The starting design is an 83-residue helical minibinder directed against a glyoxalase-related domain protein from Rubellimicrobium. Its second helix lies across a surface of strands and loops, with the first and third helices adding contacts at the margins. All structures and binding changes described here are computed, not measured in the laboratory.

Target sequence: MIRLTDVGTTMTSHETARSREVLKTEARIWREQCQARGEPVTHGAALEAVARRHGFRDWNAACGLLPERDPAPLASGERVAGTYLGHPFEGVLVAATPLGAGQSRVTVLFDAPVNVTAGSPYAHLRQRVTATLDEDGTSPARTGNGEPHMRLRRA

Starting binder sequence: MLEELLKEALRFKSPEVPHIRDYMETLIAMVELGEAEKDIRKEYEEGLKVIAHVKDKEERERLFKLLEEFYSAILEAYREANQ

Acidic binder residues form salt bridges with three target arginines: Glu3, Glu25 and Glu32 with Arg105, Asp22 and Glu43 with Arg126, and Glu35 with Arg128. Each mutant is made from, and compared with, the parent sequence, meaning the best binder so far.

## Mutant 1: positions 22 and 32

The predicted consequence of p.Asp22Asn + p.Glu32Asp is weakened binding. In helix 2 of the parent, Asp22 pairs with target Arg126 and hydrogen-bonds to target Tyr84 and the Thr130 backbone. Asparagine removes that charge, while aspartate shortens the reach toward target Arg105. The mutant has no reliable placement, so its contacts are unknown.

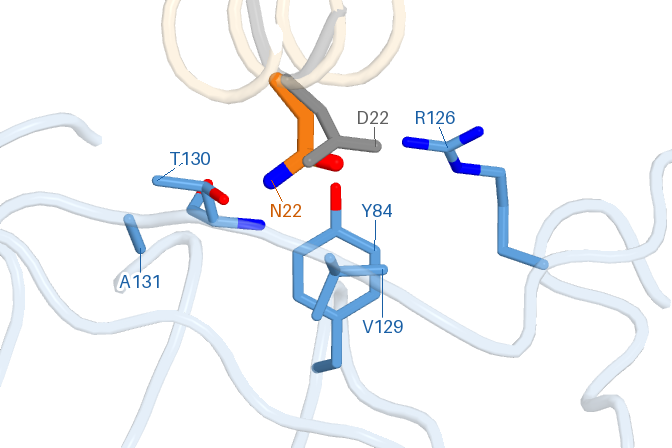
p.Asp22Asn overlaid on the parent pose near target Tyr84 and Arg126, with the old side chain gray, the new one orange and target residues blue. In every panel, a dashed line is a polar contact in that particular model; some don't hold up in repeat predictions, and the text doesn't count them.

## Mutant 2: positions 7 and 53

Within the binder, p.Lys7Arg + p.His53Lys greatly decreases predicted affinity. Lys7 in helix 1 has no steady target contact, whereas His53 in helix 3 rests against target Tyr122. Losing that ring contact may matter, but the pose is uncertain and neither mutation is isolated.

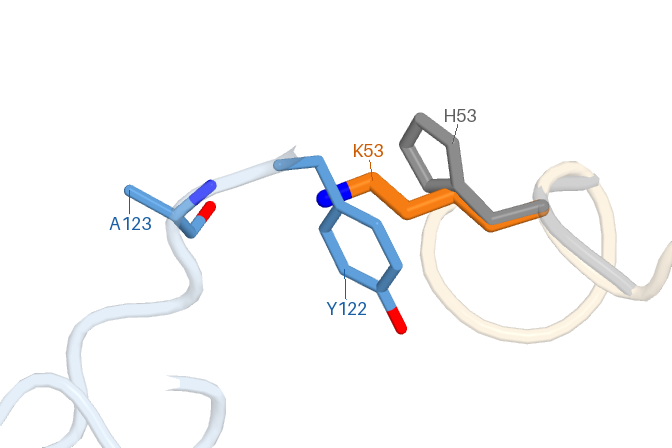
p.His53Lys overlaid on the parent pose beside target Tyr122.

## Mutant 3: positions 22, 25, 32 and 43

For p.Asp22Ser + p.Glu25Arg + p.Glu32Asp + p.Glu43Val, the modelled strength of binding shrinks. All four original residues form salt bridges, and Glu25 also hydrogen-bonds to target Thr132. No dependable pose emerges, plausibly because three negative charges vanish and a positive one arrives near target Arg105.

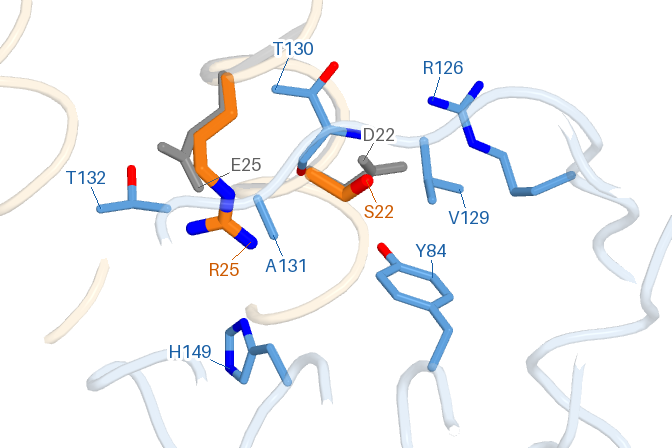
p.Asp22Ser and p.Glu25Arg overlaid on the parent pose near target Arg126 and Thr132.

## Mutant 4: positions 22, 23, 29 and 33

The predicted outcome for p.Asp22Val + p.Tyr23Glu + p.Ala29Gln + p.Leu33Phe, relative to the parent sequence, is a large loss. The mutant gives up the carboxylate of Asp22 and the Tyr23 ring, which lies against target His124 and Arg126. It also adds bulk where Ala29 skims target Thr130 and Leu33 meets target Ala95. Its placement is unresolved, and any of these changes could contribute.

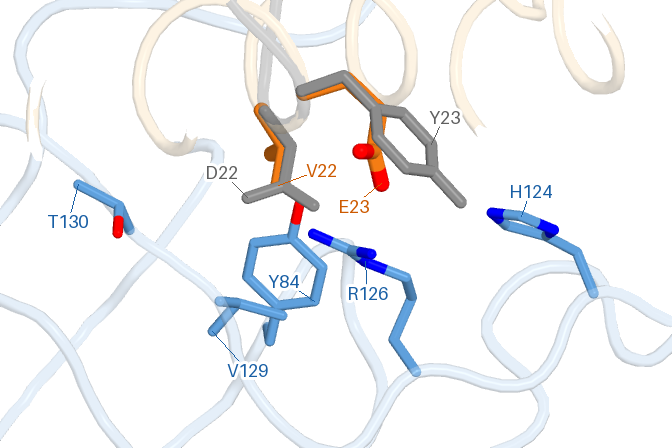
p.Asp22Val and p.Tyr23Glu overlaid on the parent pose near target Tyr84, His124 and Arg126.

## Mutant 5: position 18

The computed consequence of p.Pro18Lys is weakened binding. Pro18, early in helix 2, nestles against target Leu85 and His149. A long, charged side chain may fit poorly there, although no trustworthy pose confirms this.

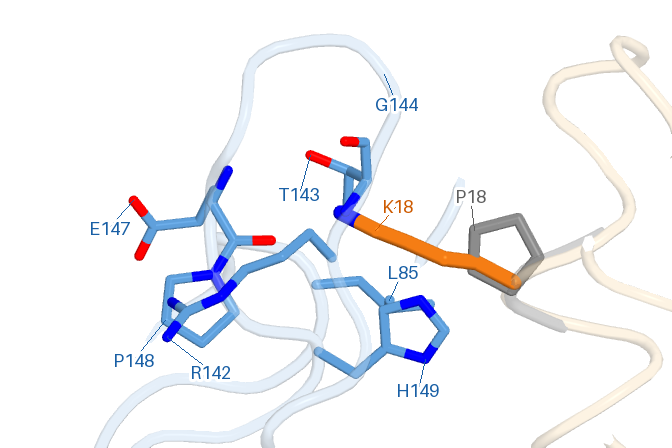
p.Pro18Lys overlaid on the parent pose near target Leu85 and His149.

## Mutant 6: position 26

The p.Thr26His change decreases the binder's predicted affinity. Thr26, midway along helix 2, lightly touches target Arg126, Val129 and Thr130. The mutant cannot be placed with confidence, perhaps because a ring crowds this space.

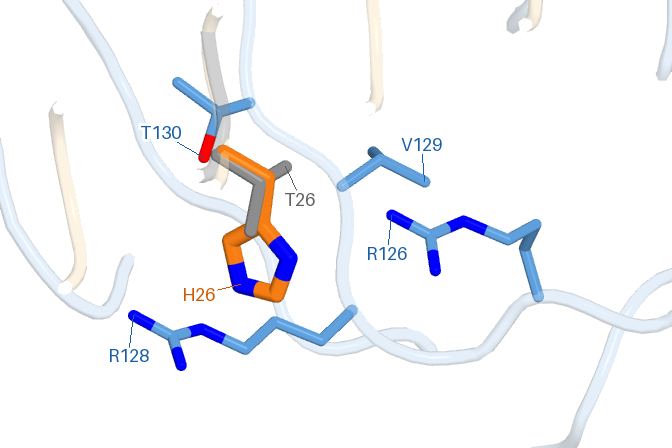
p.Thr26His overlaid on the parent pose near target Arg126, Val129 and Thr130.

## Mutant 7: positions 16, 22, 32 and 50

For p.Glu16Phe + p.Asp22Glu + p.Glu32His + p.Val50Asn, expected binding strength shrinks sharply. A bulky ring replaces binder Glu16 near target Tyr122, the acid at 22 lengthens, and the acid facing target Arg105 disappears. Binder Val50, a nonpolar partner for target His124, turns polar. With the pose uncertain, these effects cannot be separated.

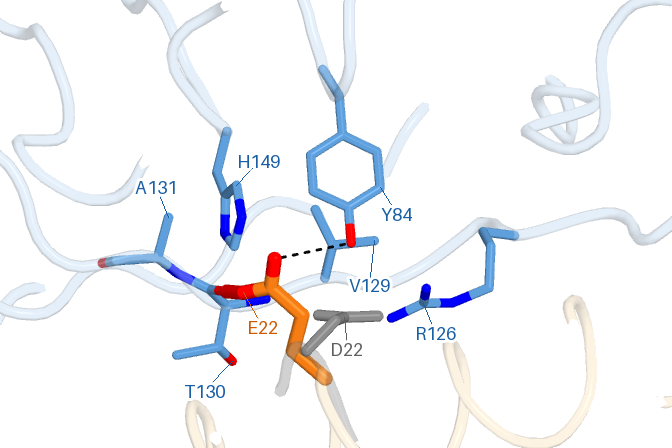
p.Asp22Glu near target Tyr84, Arg126 and Thr130.

## Mutant 8: position 30

The modelled outcome for p.Met30Ile, against the parent sequence, is a loss. Met30 in helix 2 only brushes target Arg128, and the mutant has no settled pose. The contacts do not explain this result.

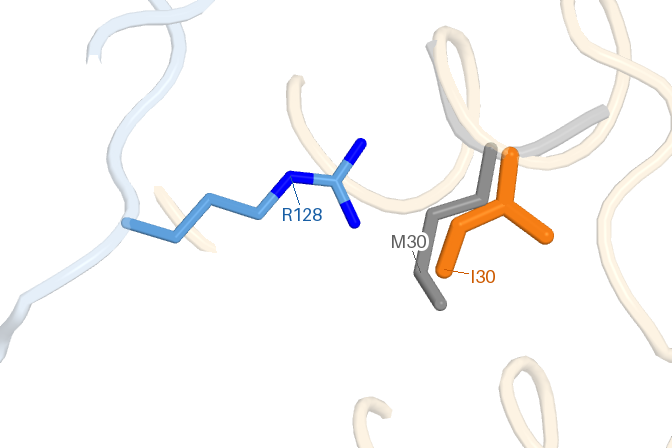
p.Met30Ile overlaid on the parent pose beside target Arg128.

## Mutant 9: position 32

The predicted consequence of p.Glu32Asp alone is essentially preserved binding. The shorter acid loses the salt bridge to target Arg105 and merely grazes target Thr97. That bridge thus seems dispensable, which casts suspicion on p.Asp22Asn in mutant 1. The parent sequence is retained.

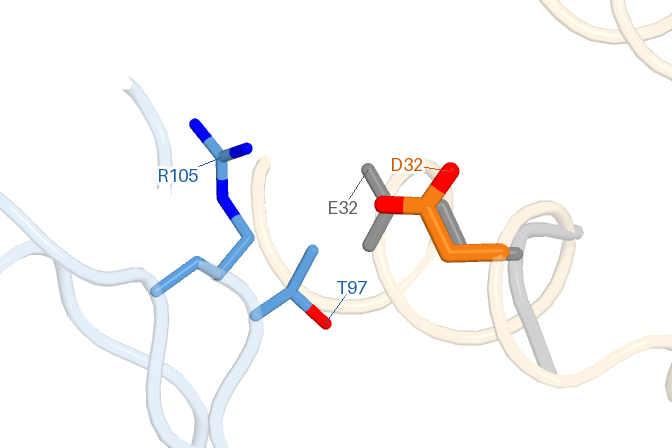
p.Glu32Asp near target Thr97 and Arg105.

## Mutant 10: position 23

Within the binder, p.Tyr23His increases predicted affinity. Histidine still lies against target His124 and Arg126 and hydrogen-bonds to the former. Tyrosine's hydrogen bond to Arg126 is lost, but binder Thr26 gains one, suggesting that the smaller ring lets this arginine settle differently. This mutant becomes the parent sequence.

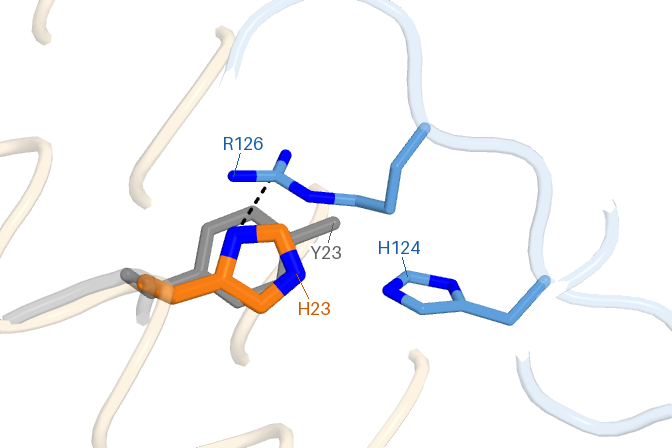
p.Tyr23His beside target His124 and Arg126.

## Mutant 11: position 22

For the p.Asp22Gly variant, computed binding strength shrinks markedly. In this parent, Asp22 leans on target Tyr84 and hydrogen-bonds to it. Glycine offers no side chain to do either, and no reliable pose is found, so this particular sequence appears to depend on the aspartate.

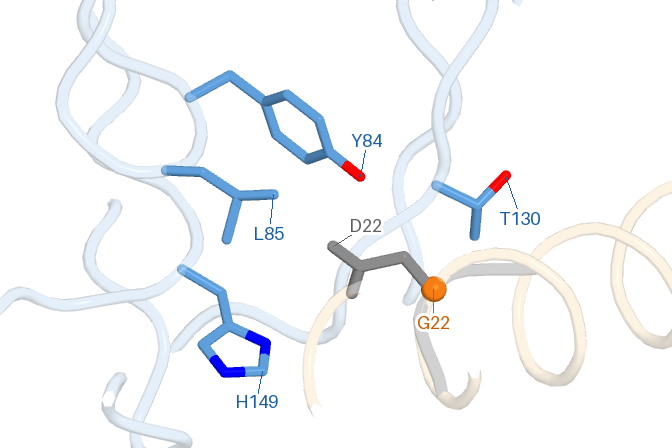
p.Asp22Gly overlaid on the parent pose near target Tyr84 and His149.

## Mutant 12: positions 16 and 43

The predicted outcome for p.Glu16Gln + p.Glu43Val, compared with the parent sequence, is a large loss. Binder Glu16 scarcely reaches target Tyr122, whereas Glu43 in helix 3 pairs with target Arg126. Removing that salt bridge is the likelier cause, but both mutations delete a charge and the mutant's placement is unclear.

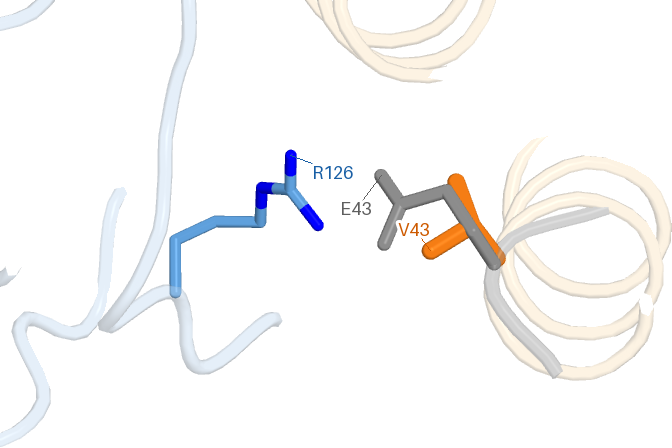
p.Glu43Val overlaid on the parent pose beside target Arg126.

## Mutant 13: positions 18, 26, 29 and 35

The modelled consequence of p.Pro18Gly + p.Thr26Asp + p.Ala29Gly + p.Glu35Asp is greatly strengthened binding. Asp26 turns a hydrogen bond with target Arg126 into a salt bridge and still bonds to the target Thr130 backbone. Asp35, in a binder loop, keeps the bridge to target Arg128. Gly18 and Gly29 make lighter contact than their predecessors with target His149 and Thr130, respectively.

Elsewhere, binder Leu33 gains contact with target Thr107, while binder His19 leaves target Thr117. Smaller side chains may let helix 2 reseat, but no single mutation can be credited. All four are carried forward.

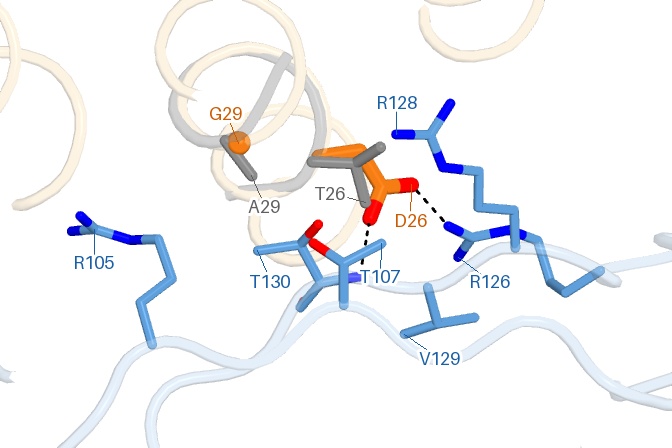
p.Thr26Asp and p.Ala29Gly near target Arg105, Arg126 and Thr130.

## Mutant 14: position 22

In the new parent sequence, p.Asp22Gly increases predicted affinity. Hydrogen bonds to target Tyr84 and His149 give way to faint contacts. Binder His19 and Arg21 now meet target Leu85 and His149, respectively, while binder His19 and His23 lose packing with target His124, and binder Glu25 loses its bridge to target Arg105.

The same mutation was strongly unfavorable in mutant 11, so its effect depends on the surrounding sequence. The reshaped helix may fit better with less bulk here, though the contacts alone do not explain the gain. Gly22 is kept.

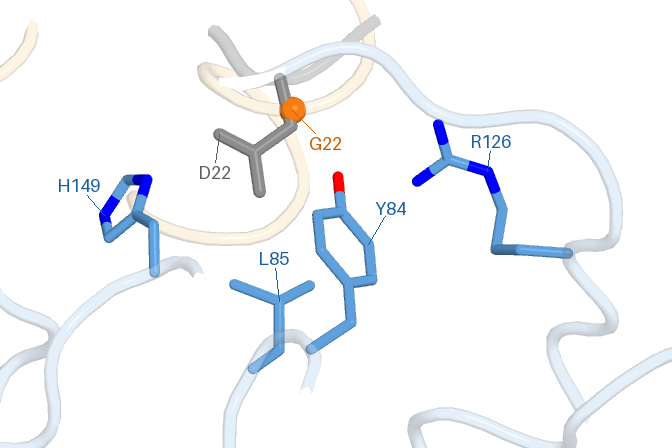
p.Asp22Gly near target Tyr84, Arg126 and His149.

## Mutant 15: positions 18 and 26

For p.Gly18Ala + p.Asp26Thr, the expected strength of binding grows. Where glycine made only glancing contact, the Ala18 methyl sits against target Thr143 and His149, and alanine generally favors a helix. The restored Thr26 trades the salt bridge with target Arg126 for a hydrogen bond and retains the bond to the target Thr130 backbone, so a charge here is evidently optional. Binder Leu33 also regains target Ala95. Both mutations pass into the parent sequence, their contributions unseparated.

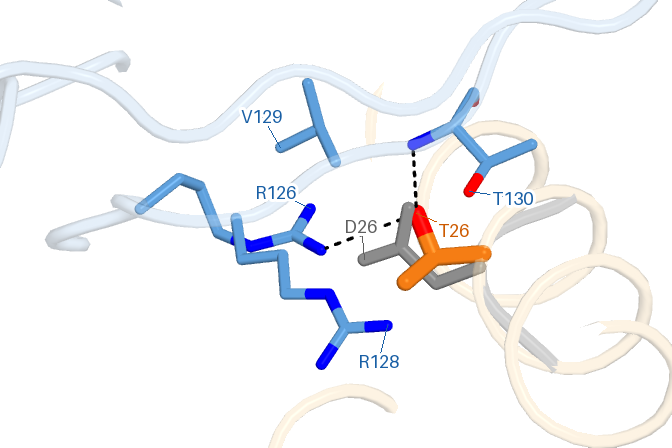
p.Asp26Thr near target Arg126 and Thr130.

## Mutant 16: positions 21 and 53

The predicted outcome for p.Arg21Asn + p.His53Phe, relative to the parent sequence, is no appreciable change. Asn21 touches and hydrogen-bonds to target His149, which Arg21 only skims. Phe53 lies against target Tyr122 as histidine does, suggesting that either ring serves. Neither mutation is adopted.

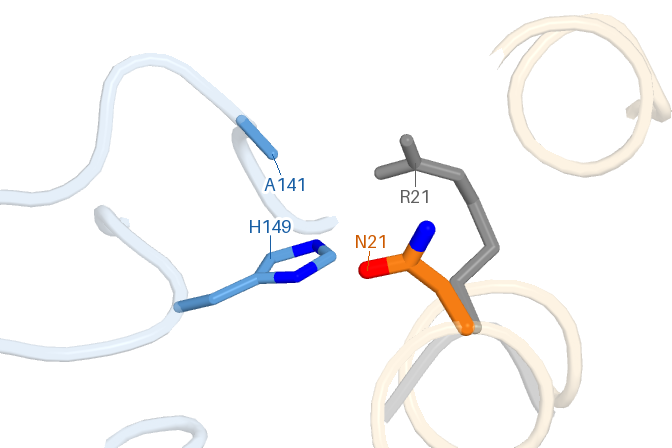
p.Arg21Asn beside target Ala141 and His149.

## What the target asks of a binder

The best design is mutant 15, which carries p.Pro18Ala + p.Asp22Gly + p.Tyr23His + p.Ala29Gly + p.Glu35Asp. It has a confidently modelled interface and is predicted to bind far better than the starting design.

Final binder sequence: MLEELLKEALRFKSPEVAHIRGHMETLIGMVELGDAEKDIRKEYEEGLKVIAHVKDKEERERLFKLLEEFYSAILEAYREANQ

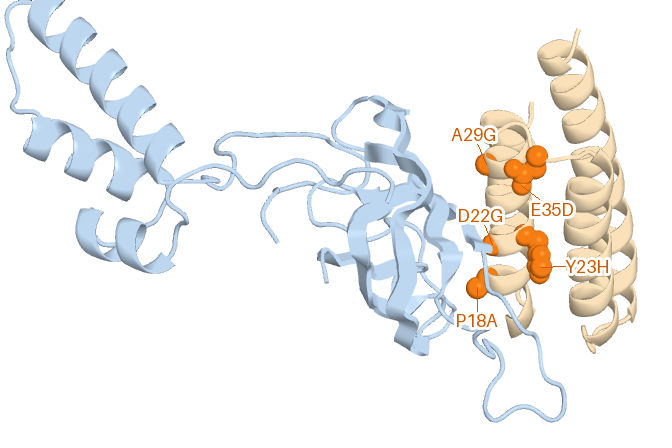
The final complex, with the target pale blue, the binder pale orange and side chains that differ from the start as orange spheres.

The predictions favor a helix 2 with compact residues facing the target: alanine at 18, histidine at 23, a short hydrogen-bonding side chain at 26 and glycine at 29. Glycine at 22 is favored only after neighboring positions have changed. Binder His19 covers target Leu85, Val116 and Thr117, and binder Glu25 hydrogen-bonds to target Thr132.

Around this core, the favored design sets acids against the target's arginines: Glu43 at Arg126, Asp35 at Arg128, and Glu3 and Glu32 at Arg105, although Glu32 tolerated shortening in the starting design. Nonpolar binder residues Ile28, Leu33 and Val50, with a ring at 53, complete the surface. The predictions argue against lysine at 18, histidine at 26 and isoleucine at 30 and, less directly, against removing the acid at 43 or the ring at 53.